# A minibinder against a Microbacterium DNA topoisomerase

The binder covers a mostly helical surface of the target, where nonpolar side chains lie among charged ones next to a short loop. The target is DNA topoisomerase (ATP-hydrolyzing) from Microbacterium, possibly just one domain of it.

Target sequence: MSDLLDSLRMRREILLAYVTVLDRAEELLRVCAAAIGEATEARLAVEDTFGLSPVAADAVLALQVRRFTPTSLEQIRQELVDVDRQLVEAEIA

Starting binder, 66 residues: SPSEEAFQELKKVGQELLDDDELTAEEKKEKLKEKFEELFSEVEDEGGKKRLRYALTFYDILIDAQ

Co-folded model of the target and the binder:
């Protein structure tokens, strides 16, 4: 039972990170383009710029921006709504 | 470290699946889950296990958002 809540909380954290950075996609691209070093340098820049945890920044860095469309962002927004609803239902159960 | 190696392997597989243009989203998720279970059984560190669960989760999201 607590594993379900933990899984939903993990999913919510990641979805929120995606909405946050994709709403500021130009800034994300600038931060990633300015990162010259290893992935660690890029991750730290994303953490700092967007106020994200290390695991949420890892999630952001897994984005393939070239494949994202406005439809992709809308799907992520809708899934965030769904996860929030599921968290409420899990609290009742 | 073993947990870092497992995380990097799952990340590698996840990126390869995202780049695959022939598999369906459901096929990608199935392969991702299989690799996750393999790596999860090999990692004993609780922090490493949690990091693997995060990686499974964010690749699951990205596969659907393509």

All structures here are generated by computation, and the effects on binding are predicted from them, not measured.

Binder helix 3 supplies most of the starting interface. Its Y54, T57, F58, I61 and L62 lie against a patch that includes target M10, I14, Y18, V55 and A62, while helix 1 reaches target D58, Q64 and R66. Each mutant is built on the best design so far, the incumbent, and compared with it. Residues belong to the binder unless marked as the target's.

## Helix 3 and the loop after helix 1

I61V makes the modelled interaction much weaker. I61 sits among target R11, I14, L15 and Y18, and with valine the binder cannot be placed reliably. Valine keeps the branched shape but is one carbon smaller, so this site probably needs the full reach of isoleucine.

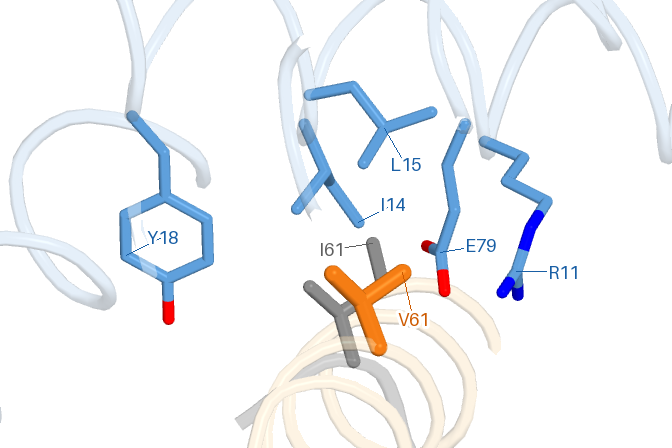
I61V beside target R11, I14, L15 and Y18, with the old side chain gray, the new one orange and target residues blue. In every panel, a dashed line is a polar contact in that particular model; the text follows the consensus of the predictions, so the two can differ.

With D21A+F58W, predicted affinity rises. A21 gives up the loop's salt bridge to target R67. W58 keeps the old ring's contacts with target I14, D58 and A59, and trades target A62 for V55. Elsewhere, L62 leaves target L63 and F68 and gains a backbone hydrogen bond to target R67, while D64 pairs with target R11. The larger ring may fill its site better, though the two replacements are not separated. Both carry forward in the new incumbent.

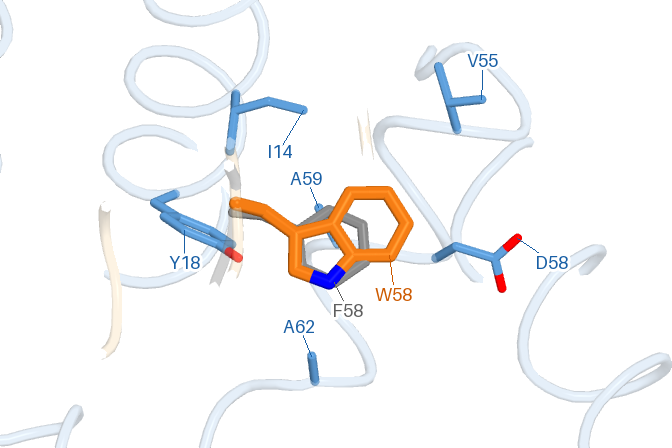
F58W among target I14, Y18, V55, D58, A59 and A62.

L62P sends predicted affinity sharply down. Leucine touches target Y18, A62 and R67, whereas proline holds no lasting contact and the binder shifts. Proline lacks a backbone amide hydrogen and probably distorts the end of helix 3.

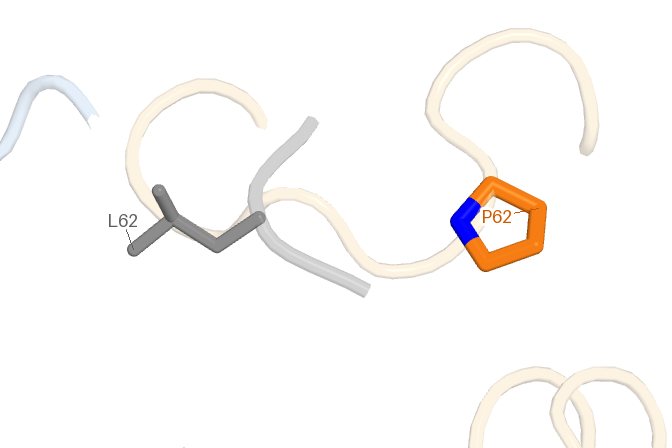
L62P, with the old binder overlaid on the new pose.

The modelled interaction is far weaker for D60I+Q66R. In the incumbent, D60 forms a salt bridge with target R11, and Q66 only grazes target Q64, R66 and R67. The mutant has no dependable placement. Losing the salt bridge could be responsible, as could adding positive charge near two arginines.

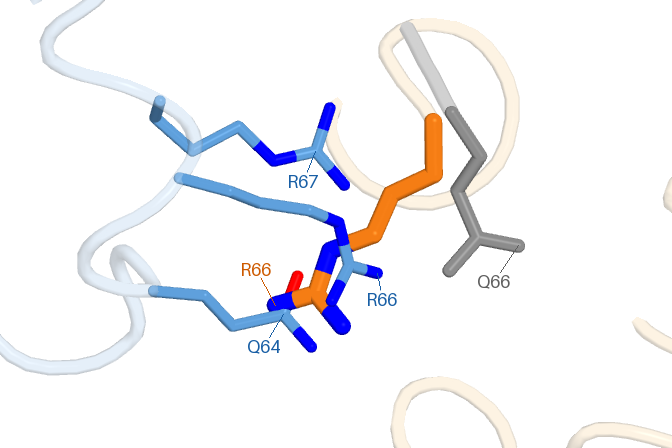
Q66R overlaid on the earlier pose, near target Q64, R66 and R67.

W58Y+D60M lowers predicted affinity. M60 has no steady partner in place of target R11, and the binder adopts a different pose. Y58 now lies against target Y18, L63, Q64, V65 and F68 and hydrogen-bonds to the backbone of target Q64. These contacts apparently do not make up for the original arrangement.

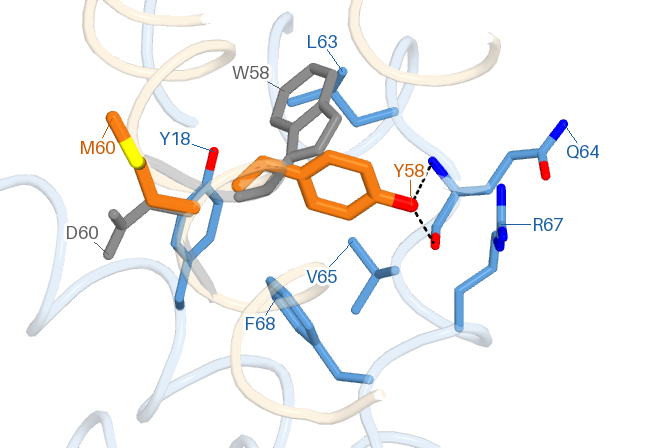
W58Y+D60M near target Y18, L63, Q64, V65 and F68, with the old binder overlaid on the new pose.

## Around target M10 and I14

R53V weakens the modelled interaction greatly. R53 hydrogen-bonds to target S7 and rests against target M10, and with valine the pose becomes uncertain. Arginine offers a long nonpolar stem and a polar tip, a combination that short valine probably cannot replace.

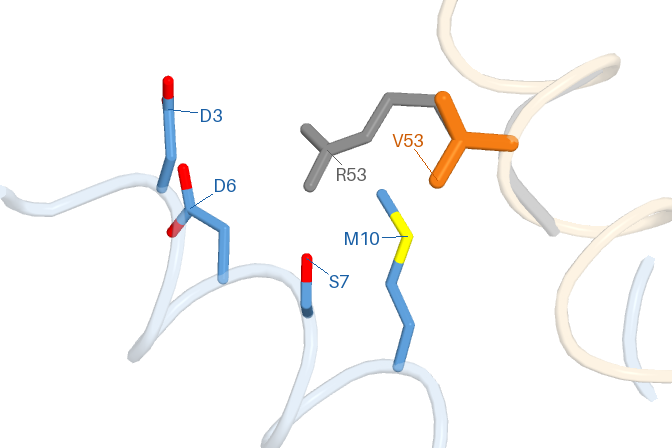
R53V overlaid on the earlier pose, near target D3, D6, S7 and M10.

Predicted affinity falls steeply with Y54D. The tyrosine contacts target M10, E13, I14 and V55 and hydrogen-bonds to that glutamate. No reliable complex emerges with aspartate, plausibly because it removes the ring and brings a negative charge toward target E13.

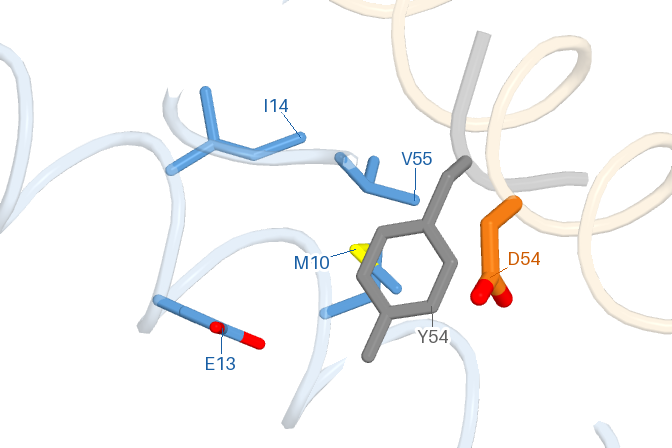
Y54D with target M10, E13, I14 and V55.

R53T produces a large drop in predicted affinity. Threonine still touches target M10, but the hydrogen bond to target S7 disappears, and K50 loses its own contact with target M10. Together with the valine result, this suggests that position 53 needs length, or tolerates β-branching poorly in its helix.

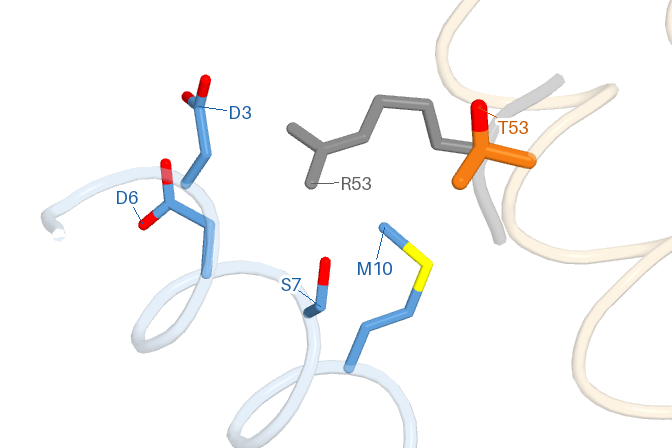
R53T with target D3, D6, S7 and M10.

On its own, W58Y leaves the modelled interaction much weaker. Tyrosine keeps target I14, D58 and A59 but exchanges target V55 for A62, and Q15 loses contact with target A62. This comparison isolates a preference for tryptophan over tyrosine. The broader ring may fit better, or the tyrosine hydroxyl may be costly to bury.

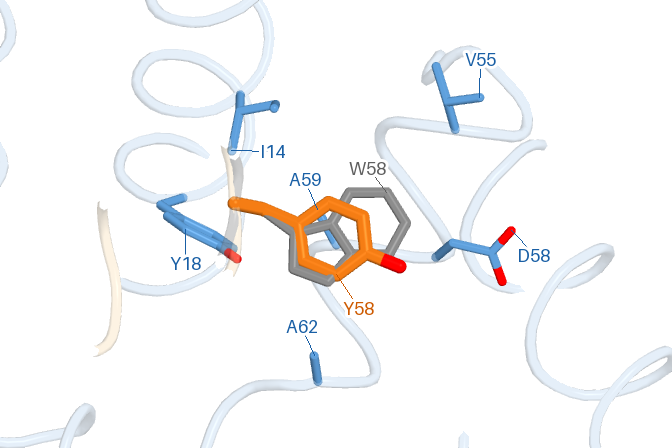
W58Y among target I14, Y18, V55, D58, A59 and A62.

## The face shared by helices 1 and 3

For L18W+L62Y, predicted affinity falls. W18 touches target Q64 just as leucine does. Y62 hydrogen-bonds to the backbone of target A62 and L63 but lets go of target Y18 and R67. The salt bridge from K11 to target D58 is also lost, and R51 comes close to the like-charged target R43. Any of these changes could outweigh the new hydrogen bonds.

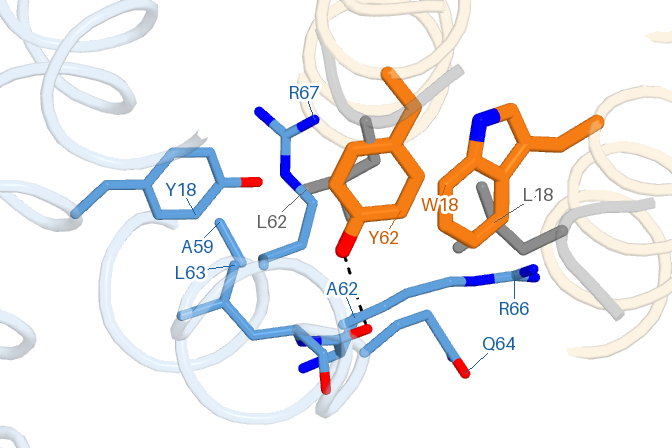
L18W+L62Y near target Y18, A62, L63, Q64 and R67.

T57Y gives a far weaker modelled interaction. Threonine fits against target R11 and I14, while tyrosine reaches target S7 and M10 instead, hydrogen-bonding to the serine. On helix 1, Q15 and L18 lose target A62 and Q64 respectively. The ring may be too bulky to let both helices settle.

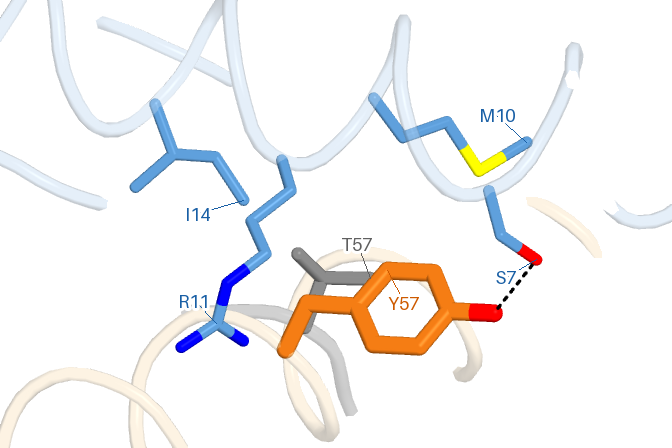
T57Y with target S7, M10, R11 and I14.

Combining Y54D+W58Y cuts predicted affinity heavily. Both incumbent rings contact target I14 and V55, and the double mutant has no well-defined pose. Each replacement is damaging alone, and there is no sign that one compensates for the other.

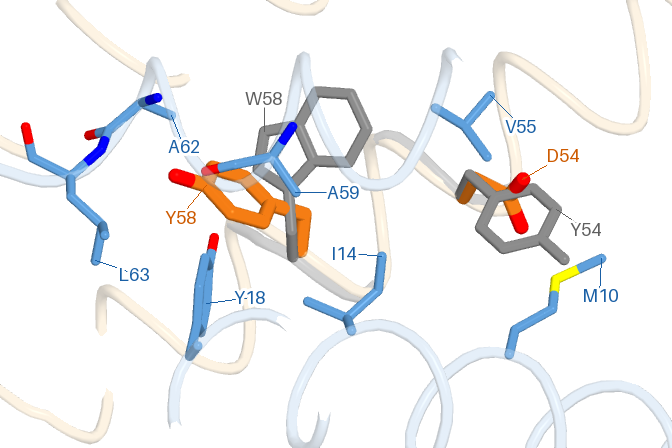
Y54D+W58Y overlaid on the earlier pose, near target M10, I14, Y18, V55 and A59.

With F7K, the modelled interaction gets much weaker. F7 lies against target D58. Lysine could in principle pair with that aspartate, yet the binder's position becomes unreliable. One contact hardly explains so large an effect, so the ring may also support the binder's own fold.

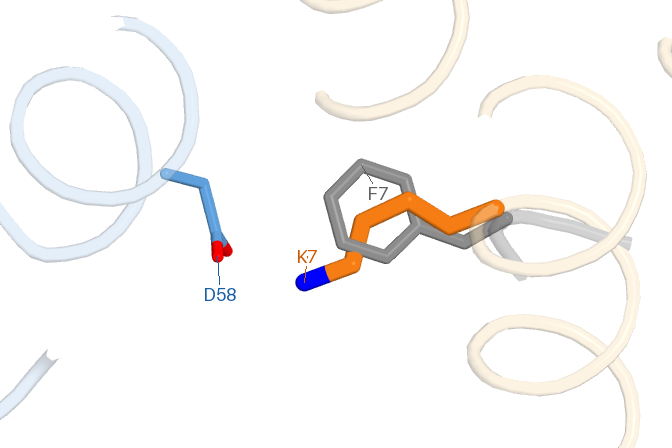
F7K overlaid on the earlier pose, beside target D58.

Y54N brings a steep fall in predicted affinity. Without the ring spanning target M10, E13, I14 and V55, no convincing pose is found. Asparagine is neutral, so charge repulsion is unlikely to be the whole explanation for Y54D. Lost aromatic packing fits both results.

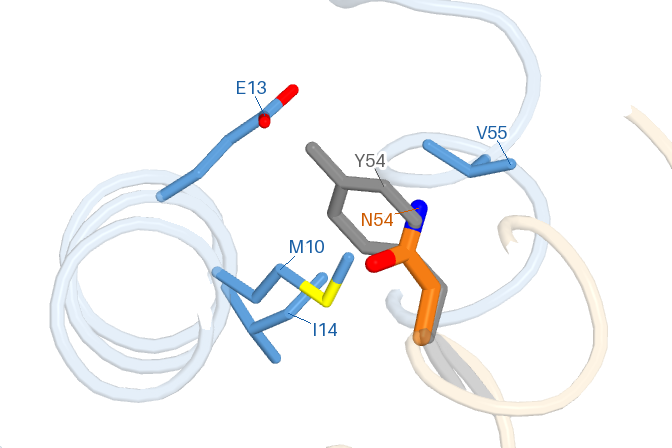
Y54N overlaid on the earlier pose, near target M10, E13, I14 and V55.

## The edge near target R67

A65G makes the modelled interaction stronger. A65 forms a backbone hydrogen bond to target R67, whereas glycine only brushes target R67 and Q75. L62 also stops packing against target R67, and D64 loses its salt bridge to target R11. These losses do not explain the gain, though a more flexible helix end might help. The mutant becomes the incumbent, carrying D21A+F58W+A65G.

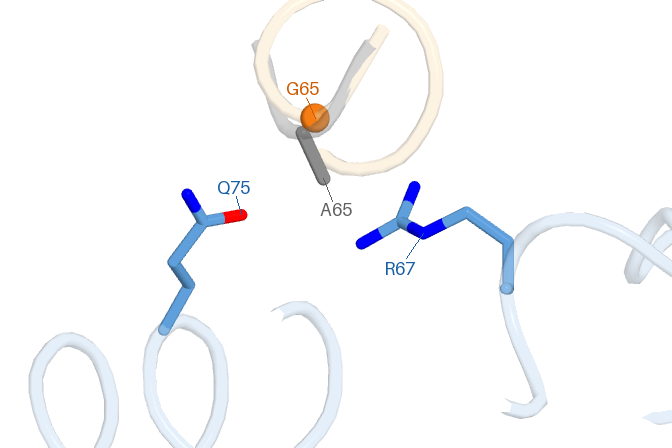
A65G near target R67 and Q75.

Predicted affinity drops sharply for L18D+Q66H. D18 exchanges leucine's contact with target Q64 for salt bridges to target R66 and R67, while position 66 stays at the fringe of the interface. Meanwhile K11 loses target D58, and Q15 loses its packing and hydrogen bond with target A62. The new charge pairs may draw helix 1 away from more useful contacts, although neither replacement is tested alone.

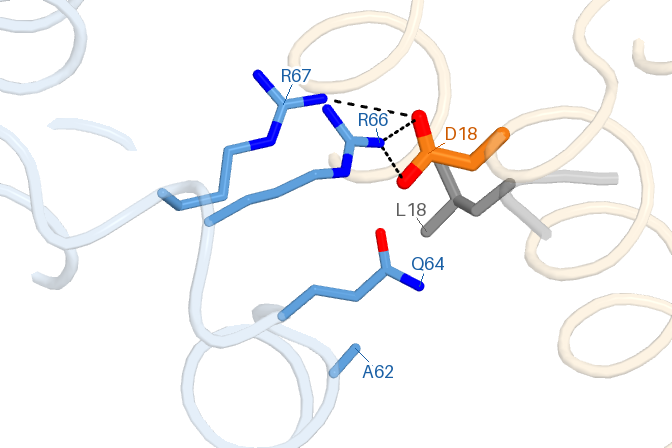
L18D with target A62, Q64, R66 and R67.

## The nonpolar face of helix 3

T57I+L62F weakens the modelled interaction. Both larger side chains keep the old partners, with I57 adding target M10 and F62 adding packing against target L63 and R67. However, K11 and Q15 again part from target D58 and A62. Extra bulk on helix 3 may come at the expense of helix 1.

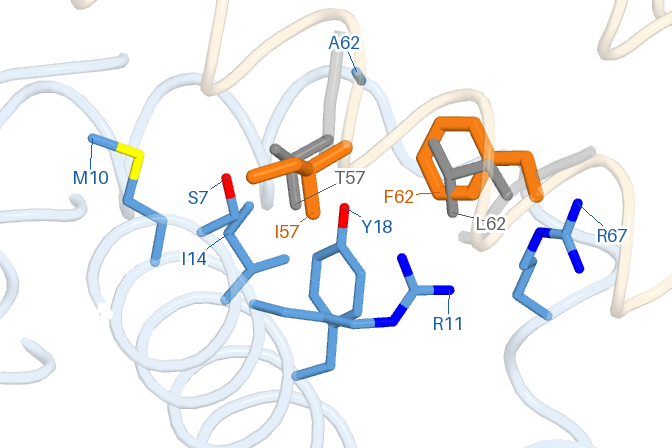
T57I+L62F near target M10, R11, I14, Y18, A62 and R67.

R53H+I61K has much lower predicted affinity. It alters both the arginine that bonds to target S7 and the isoleucine set among target R11, I14, L15 and Y18, and its pose is unresolved. Lysine would put charge in a largely nonpolar site beside an arginine, and histidine may be too short to reach the serine. Either could account for the loss.

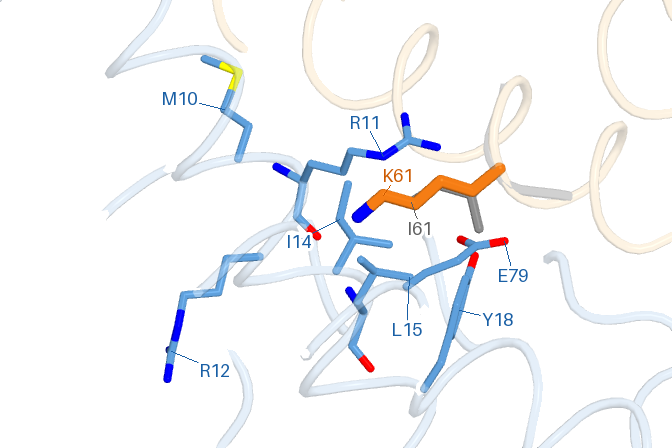
I61K overlaid on the earlier pose, near target R11, I14, L15 and Y18.

Under Y54K, the modelled interaction becomes far weaker. The tyrosine's contacts with target M10, E13, I14 and V55 give way to an uncertain placement, even though lysine could complement the glutamate. Acidic, neutral and basic replacements all fare badly here, which points to a need for the tyrosine ring and perhaps its hydroxyl.

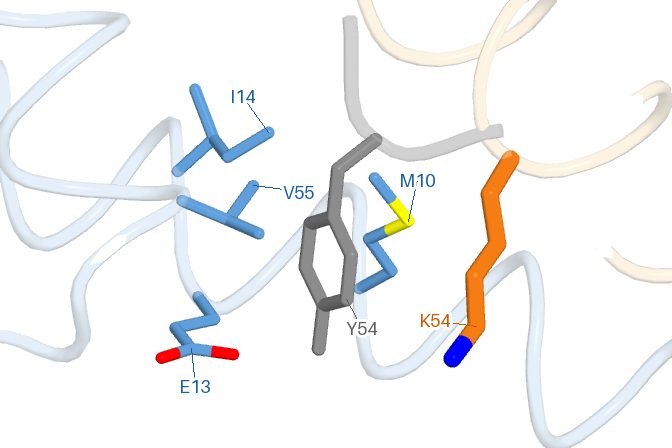
Y54K with target M10, E13, I14 and V55.

## The whole interface

The best design overall is D21A+F58W+A65G. Its predicted affinity is higher than the starting binder's, and its interface is modelled with confidence.

Final sequence: SPSEEAFQELKKVGQELLDDAELTAEEKKEKLKEKFEELFSEVEDEGGKKRLRYALTWYDILIDGQ

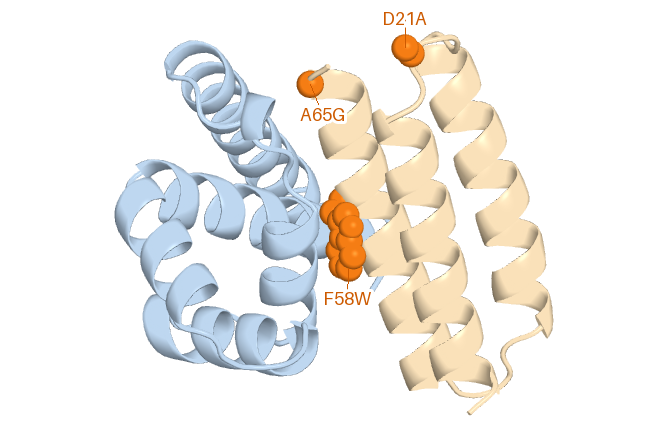
The final complex, with the target pale blue, the binder pale orange and the replacements D21A+F58W+A65G as orange spheres.

The predictions favor a closely fitted helix 3 over target M10, I14, Y18 and V55. That means tyrosine at 54 to combine packing with a hydrogen bond to target E13, tryptophan at 58, and isoleucine at 61, where even valine is costly. They also favor the long arginine at 53 for target S7 and a compact threonine at 57. Leucine at 62 and an aspartate at 60 facing target R11 appear worth keeping, though much of that evidence comes from paired replacements. Glycine is preferred to alanine at 65.

On helix 1, the predictions favor keeping aromatic F7, along with the contacts of K11 to target D58 and Q15 to target A62, one or both of which vanish in several mutants with lower predicted affinity. They disfavor proline at 62, short branched residues at 53, and small polar or charged residues in place of the interface rings. Added bulk or new salt bridges bring no predicted benefit when the existing helix 1 contacts are lost in exchange.